Engineer: A binder for the ribosomal silencing factor RsfS has to cover a surface where aromatic and aliphatic side chains lie among charged groups and exposed backbone. Burying the oily parts is favorable, but polar groups that lose their water need new partners. How do changes to an 87-residue helical minibinder handle that trade?

The target sequence is: MEEIVKLVVDVIEDKKGMDIKVYDLKGRSPFFDYSILCTGSSTRNVEAIVQELKKSMPLIKGIEGQEESNWVLIDGGDVIVSVFTKDARDYYKLDEFYESV

The starting binder is: PLEKLDKAIDDVFEAAEKGEEALTKAKGKLAEAYEEEKNKASKEEIEEFIKKVTKKLENKIENGFSGRKAIILIGSVIVALYEVLNQ

Modelled complex:
């Protein structure tokens, strides 16, 4: 597991993020090596996780969704981090696409 | 084959410019089209489709498209289609 992935997971755990899933997409994604998904208990918890990730990640190309904080996507280049509320995660179901067989 | 999925992907690109509610609706159509059509195309047709969609994404990114959520949603369908090819 790459050092950046461990850093991200540690930050999410420290900020009480839940249901952390790391998807290794090498060979299946044209643009990203890893997609990391987690769930915050509230929009406030989502915001707290995102703020700590902003401080900790060595590269951030962009962040999307901070205004609503139901799905905040952090583009870290080769690693993409998605911080969801529970309802948003259940609706978008990226897990199913990543795990589809 | 895969016409509904192709249209659903184009709708996701358009929805990214309209906001979160439009993107949510477009994602619903994307998931529905994927489930309906994933078993209707040959492996060769799926491979060709993946190349087509990957090219669309590359062109959008090169031209400054900023809808990262749309890119991730469409990218996740590509990941799922690769899994279909490996069956």
């Amino acid at each position: 597991m790459e050092e950046i992935v461990k850093l991200v997971v540690d930050v999410i755990e420290d900020k009480k993020g839940m249901d952390i899933k790391v998807y290794d997409l090498k060979g299946r994604s044209p643009f990203f090596d890893y997609s990391i998904l987690c769930t915050g208990s509230s929009t406030r918890n989502v915001e707290a996780i995102v703020q700590e990730l902003k401080k900790s990640m060595p590269l951030i190309k962009g962040i999307e969704g901070q205004e609503e904080s139901n799905w905040v996507l952090i583009d870290g280049g080769d690693v993409i981090v998605s911080v969801f509320t529970k309802d948003a995660r259940d609706y978008y179901k990226l897990d199913e696409f990543y795990e589809s067989v | 084959p895969l016409e509904k999925l192709d249209k659903a992907i184009d709708d996701v690109f358009e929805a990214a410019e309209k906001g979160e509610e439009a993107l949510t609706k477009a994602k619903g159509k994307l998931a529905e089209a994927y489930e309906e059509e994933k078993n209707k195309a040959s492996k060769e047709e799926i491979e060709e489709f993946i190349k087509k969609v990957t090219k669309k994404l590359e062109n959008k990114i090169e031209n400054g498209f900023s809808g990262r959520k749309a890119i991730i949603l469409i990218g996740s369908v590509i990941v799922a289609l690769y899994e279909v090819l490996n069956q």

Analyst: The structures and binding outcomes here are all computed predictions, not measurements. In the starting design, binder helix 4 runs across the middle of the site, helix 3 meets target P30 and F31, and helix 2 lies against target Y91, Y92 and F97. Each step is compared with the reference, meaning the best design so far.

Engineer: The first step is R68->K, in helix 4. The arginine forms a salt bridge with target D75, hydrogen bonds to the K61 backbone and, through its own backbone, to E64, and rests against target G62 and L73. What does lysine do?

Analyst: It is predicted to bind much more weakly, and no reliable bound arrangement emerges. Lysine keeps the charge, so the likely loss is arginine's reach and its flat guanidinium group, which can bond to several partners at once.

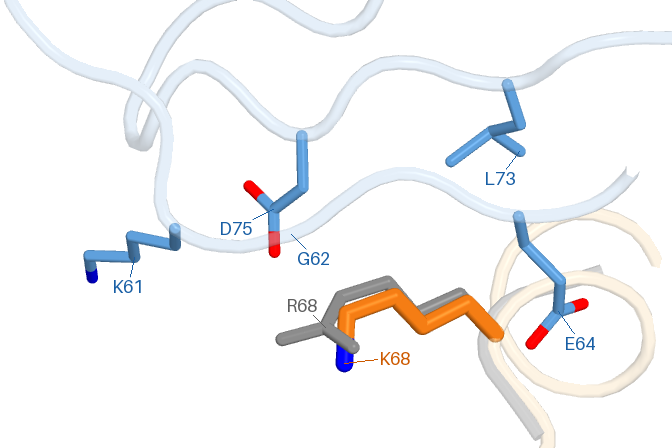
R68->K laid onto the earlier pose, with the old side chain gray, the new one orange, and target K61, G62, E64, L73 and D75 blue. These views use one predicted model apiece and draw its polar contacts as dashes; the text goes by what most predictions agree on, which may be fewer bonds.

Engineer: What about Q87->W, at the binder's tail, where glutamine touches target V101?

Analyst: Predicted binding is about the same. Tryptophan finds no lasting contact, although binder S76 gains a hydrogen bond to target Y98. A large ring probably adds little on a mobile chain end, and the change is not kept.

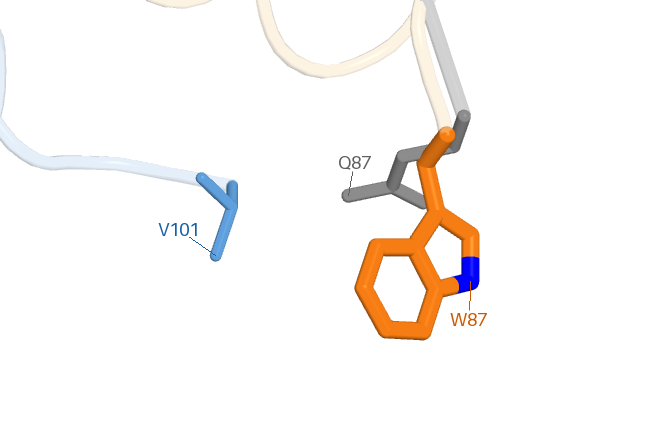
Q87->W with target V101.

Engineer: L57->F/E58->D changes helix 3, where both original residues lie against target F31.

Analyst: The pair leaves expected binding essentially unchanged. F57 still meets target F31, but D58 has no steady partner and binder I61 loses its contact with that ring. The larger residue may offset those losses, though the effects cannot be separated. Neither change is kept.

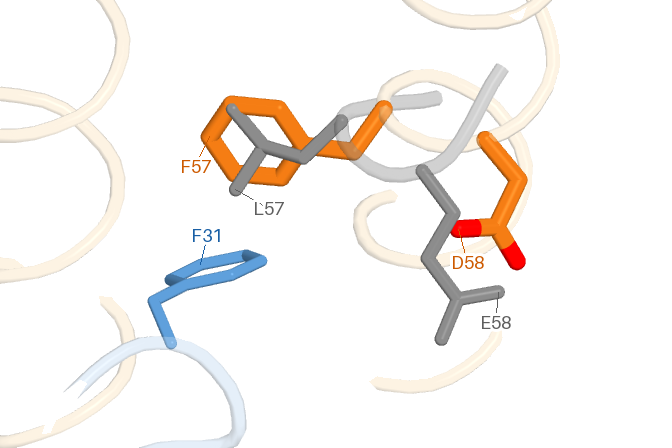
L57->F/E58->D with target F31.

Engineer: And L73->Q? This binder leucine in helix 4 leans on target W71.

Analyst: The variant is predicted to bind about as tightly as the reference, which stays. Glutamine leans on the same tryptophan, suggesting that this contact does not require a fully hydrophobic side chain.

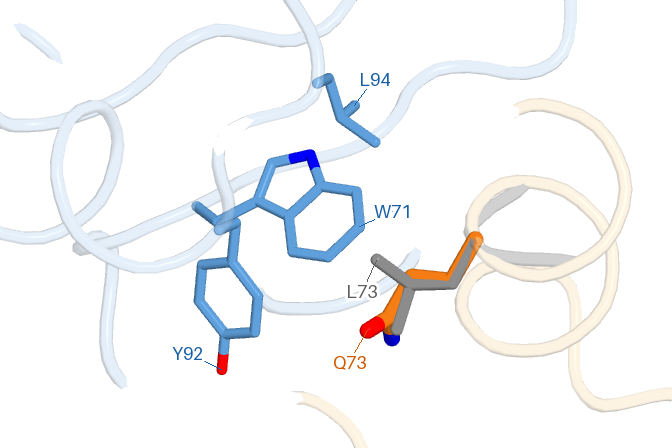
L73->Q with target W71, Y92 and L94.

Engineer: R68->K/V79->I replaces the arginine that pairs with target D75, along with a valine nestled among target L25, R28, S29 and Y98. How does that fare?

Analyst: It is predicted to bind more weakly, with no dependable placement on the target. The lysine is the likely cause, given its effect alone. The drop is smaller this time, but there are no contacts to show how isoleucine might soften it.

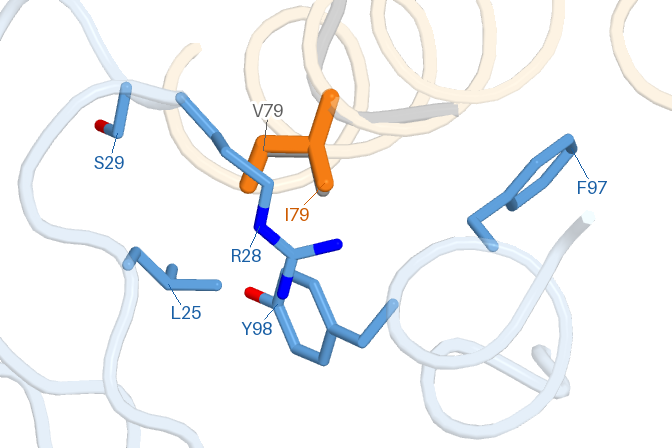
V79->I laid onto the earlier pose, with target L25, R28, S29, F97 and Y98.

Engineer: Next is K69->L, in helix 4. The lysine lies along target E64, W71 and L73, hydrogen bonds to the W71 backbone, and uses its own backbone to bond to E64.

Analyst: Leucine is predicted to bind more weakly, and the binder's position becomes uncertain. It offers hydrocarbon surface but no amino group, so it probably forfeits the bond to target W71 and the attraction to acidic E64.

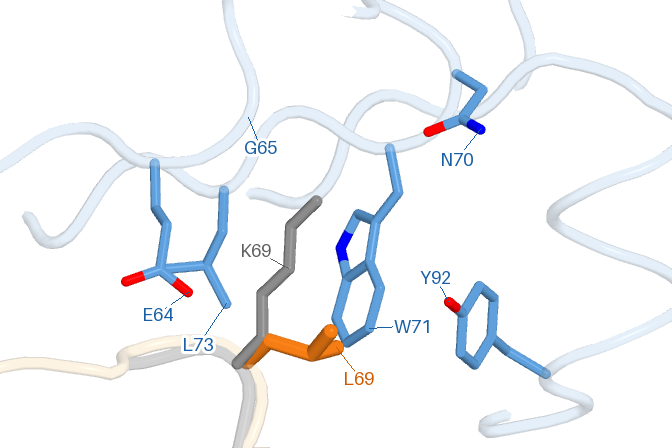
K69->L laid onto the earlier pose, with target residues including E64, W71 and L73.

Engineer: What happens with I72->K? This helix 4 isoleucine sits among target F32, L73, I80 and L94.

Analyst: The design is predicted to bind far more weakly, and no convincing complex forms. Those neighbors are all hydrophobic, so lysine would presumably have to bury its charge without a partner.

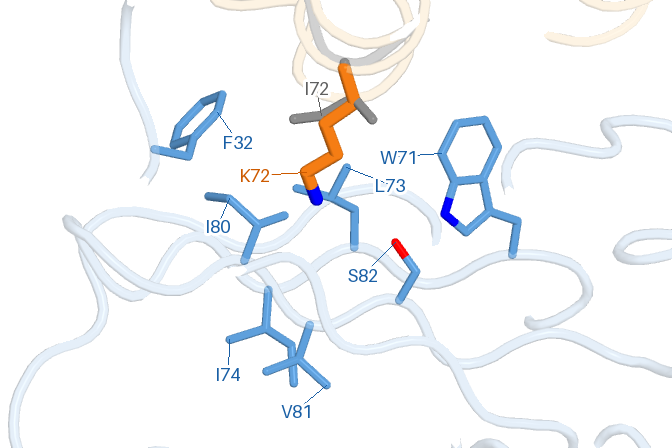
I72->K laid onto the earlier pose, with target residues including F32, L73 and I80.

Engineer: K69->E/L73->D makes both binder positions acidic. The old residues both touch target W71, and the lysine also contacts target E64 and L73.

Analyst: Together they are predicted to bind much more weakly, with no trustworthy pose. Repulsion from target E64 and the cost of placing charge against a tryptophan are plausible causes, but neither change is isolated. The starting design remains the reference.

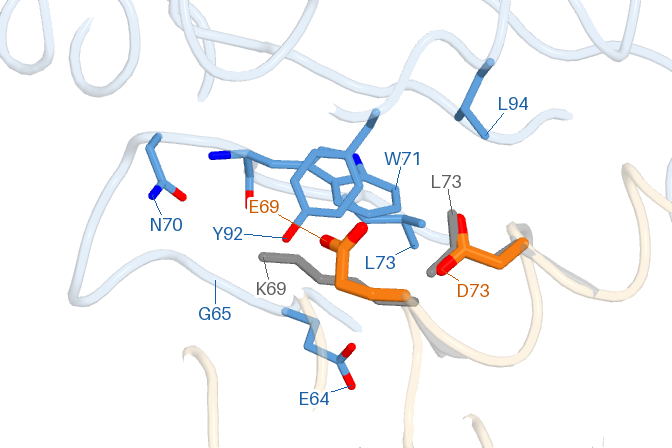
K69->E/L73->D laid onto the earlier pose, with target residues including E64, W71, L73 and Y92.

Engineer: In helix 2, T24->K replaces a threonine that touches target Y91, bonds to it through the binder backbone, and hydrogen bonds to Y92.

Analyst: This one is predicted to bind more tightly and becomes the reference. K24 keeps the backbone bond and, giving up the bond to Y92, lies against both tyrosines. Binder I72 also picks up target W71. Lysine's long methylene chain probably covers the rings better while its charge stays in water.

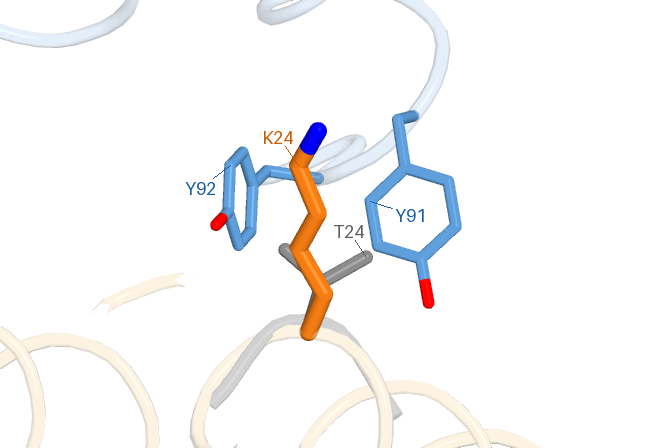
T24->K with target Y91 and Y92.

Engineer: K38->L is also in helix 2, at a lysine with no steady target contact. What follows?

Analyst: The variant is predicted to bind far more weakly and has no well-defined placement. The contacts do not explain this, and K38 stays.

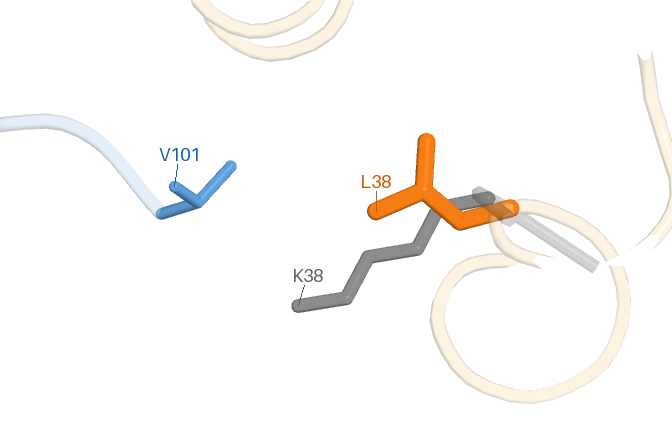
K38->L laid onto the earlier pose, with target V101.

Engineer: What about R68->S? In this reference, the arginine still engages target D75, G62 and the K61 backbone, and its own backbone bonds to E64.

Analyst: With serine, the binder is predicted to bind more weakly. Only the backbone bond to target E64 survives, which suggests that the arginine side chain's interactions matter. Why the penalty is milder than for lysine alone is unclear, and the reference differs between those steps.

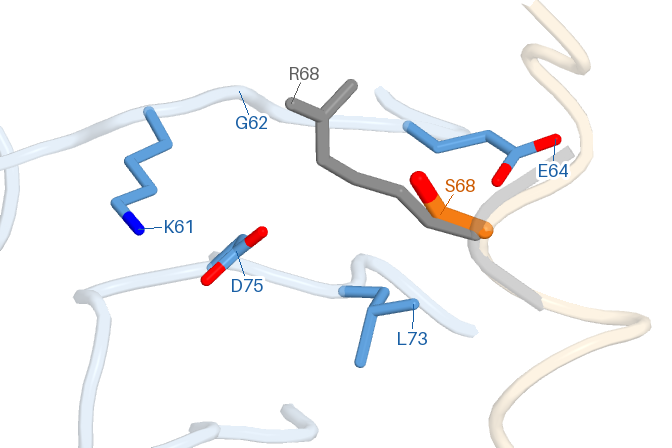
R68->S with target K61, G62, E64, L73 and D75.

Engineer: E20->D shortens a helix 2 glutamate that touches target E68, close to its like charge.

Analyst: The shorter acid is predicted to bind more weakly. It stays near the charge of target E68 but no longer packs there, so it may keep the repulsion without the compensating contact. Elsewhere, binder R68 gains contact with target E64, while binder I72 and Q87 lose target W71 and V101, respectively.

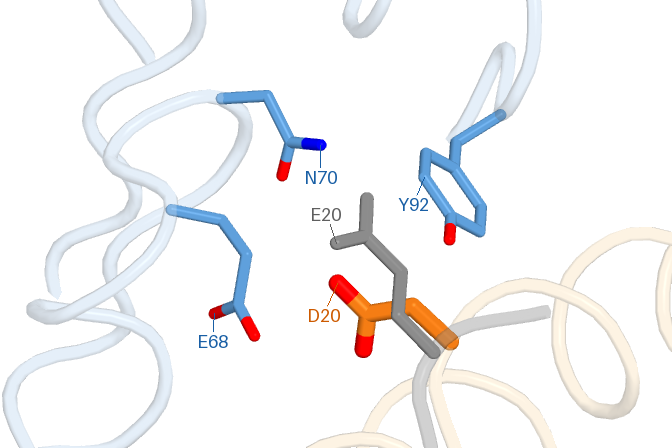
E20->D with target E68, N70 and Y92.

Engineer: K24->V/L73->V puts valine in place of the lysine on target Y91 and Y92, and of the leucine on target W71.

Analyst: That combination is expected to bind more weakly. V24 touches both tyrosines but lacks the backbone bond, and V73 only grazes W71. Binder K27 also shifts from target Y91 toward K93, E96 and F97. Valine may be too short at either position, but the blame cannot be divided.

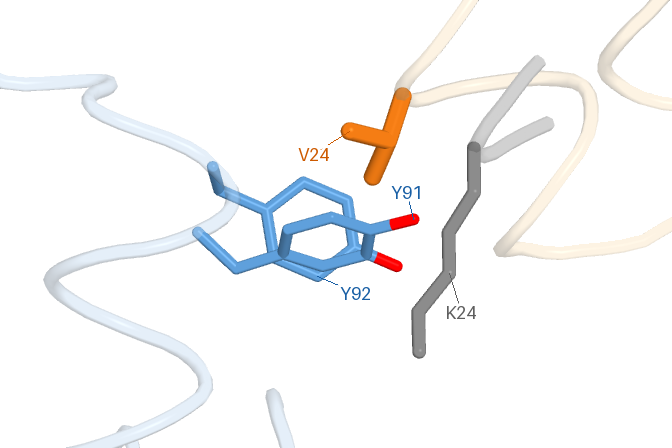
K24->V with target Y91 and Y92.

Engineer: How about R68->Y/L73->K, replacing the arginine bonded to target D75 and K61 and the leucine beside target W71?

Analyst: It is predicted to bind much more weakly. Y68 covers target G62, E64 and D75 but makes neither the salt bridge nor the K61 bond. K73 turns toward target L94, F97 and the Y92 backbone, while binder K27 loses its bonds to the Y91 and Y92 backbones. The missing guanidinium and this rearrangement may both contribute.

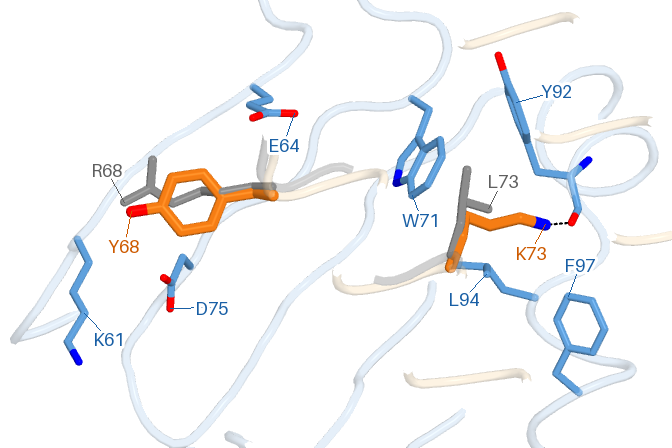
R68->Y/L73->K with target K61, E64, W71, D75, Y92, L94 and F97.

Engineer: S76->R changes a helix 4 serine that sits against target F97 and Y98.

Analyst: Arginine here is predicted to bind far more weakly. It touches only F97, and binder V77, I78 and V79 lose contact with target F97, P30 and L25, respectively. The bulky side chain probably props the helix away from the surface.

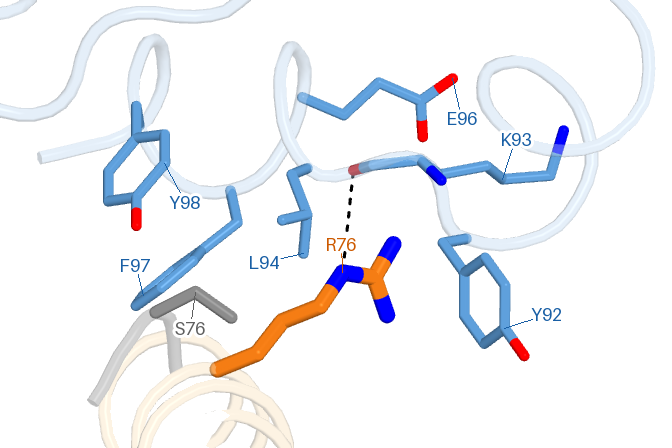
S76->R with target residues including L94, F97 and Y98.

Engineer: K27->F changes a helix 2 lysine that hydrogen bonds to the backbones of target Y91 and Y92 and rests on Y92.

Analyst: The design is predicted to bind much more tightly, so F27 joins K24 in the reference. The ring nestles among target Y91, Y92 and F97. Binder L73 gains target Y92, while binder I72 loses W71. Filling this aromatic cluster apparently outweighs the lost hydrogen bonds, which had to compete with water.

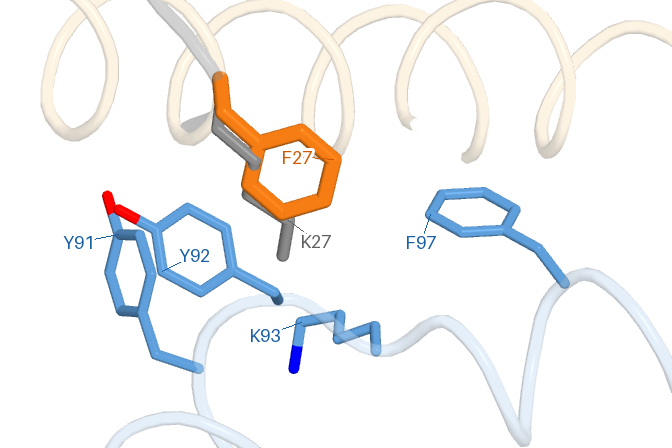
K27->F with target Y91, Y92, K93 and F97.

Engineer: G75->D/E83->G alters helix 4. The glycine has no steady contact, while the glutamate forms a salt bridge with target R28 and touches S100.

Analyst: The pair is predicted to bind more tightly, and both changes are carried forward. Binder D75 hydrogen bonds to target S29 and lies against F32, which binder I71 now also reaches. G83 only brushes target S100 and V101, and binder V77 loses F97. The new contacts on the target loop may outweigh the lost salt bridge, but neither change can be credited alone.

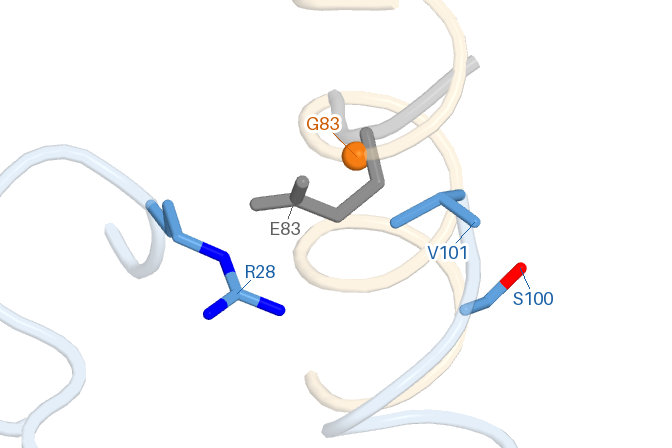
E83->G with target R28, S100 and V101.

Engineer: What does S76->V do at the serine against target F97 and Y98?

Analyst: Predicted binding holds roughly level, so serine stays. Valine keeps both contacts and adds target L94. Among other shifts, binder F27 trades target Y91 for L94, and binder I72 loses L94. Unlike arginine, a small side chain seems to fit, though it mostly redistributes the packing.

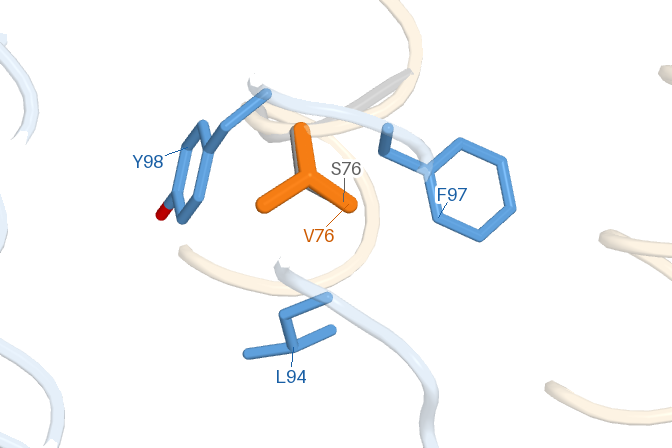
S76->V with target L94, F97 and Y98.

Engineer: And S66->K, at a binder loop serine that just grazes target E64?

Analyst: There is no appreciable difference in predicted binding, and the reference stands. Lysine also only skims E64, while binder T54 gains target F31. An opposite charge nearby probably offers little unless it is held against its partner.

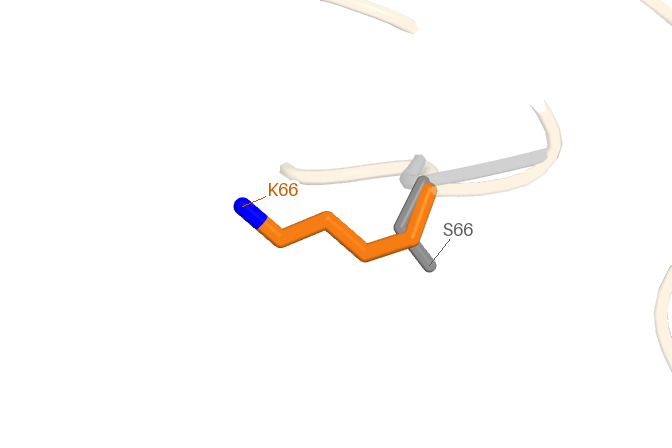
S66->K, with no target residue close enough to be drawn.

Engineer: Which design is best overall?

Analyst: It carries T24->K/K27->F/G75->D/E83->G. It is predicted to bind much more tightly than the start, and its interface is modelled with confidence.

Its sequence is: PLEKLDKAIDDVFEAAEKGEEALKKAFGKLAEAYEEEKNKASKEEIEEFIKKVTKKLENKIENGFSGRKAIILIDSVIVALYGVLNQ

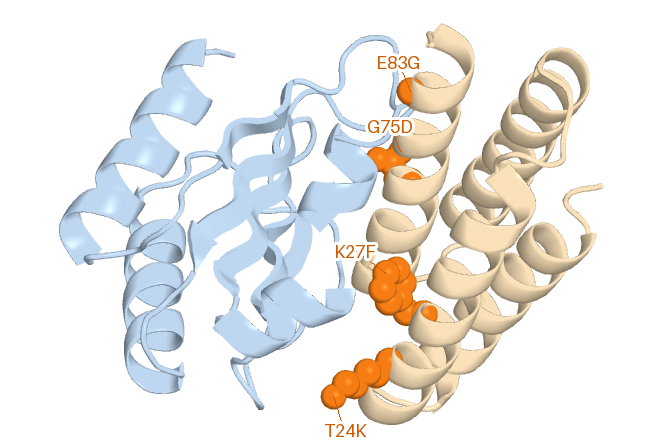
The whole final complex, with the target pale blue, the binder pale orange, and side chains that differ from the start as orange spheres.

Engineer: So what does this target want from a binder?

Analyst: The predictions favor a helix 4 that combines hydrophobic packing with specific polar anchors. That means isoleucine at binder position 72 for the oily patch around target F32 and I80, arginine at 68 for target D75 and the K61 backbone, and lysine at 69 beside target E64 and W71. Position 76 should stay small, and position 73 accepts leucine or glutamine. Aspartate at 75, reaching target S29, is favored in combination with glycine at 83.

On helix 2, they favor phenylalanine at 27 among target Y91, Y92 and F97, the largest gain of any step, and lysine at 24 along the tyrosines. Glutamate fares better than aspartate at 20, and K38 is worth keeping despite its lack of contacts. The changes tried at 57, 58, 66 and 87 make little difference. The predictions argue against charge at 72, a bulky charged residue at 76, acids at 69 and 73 together, and treating lysine as a substitute for arginine at 68.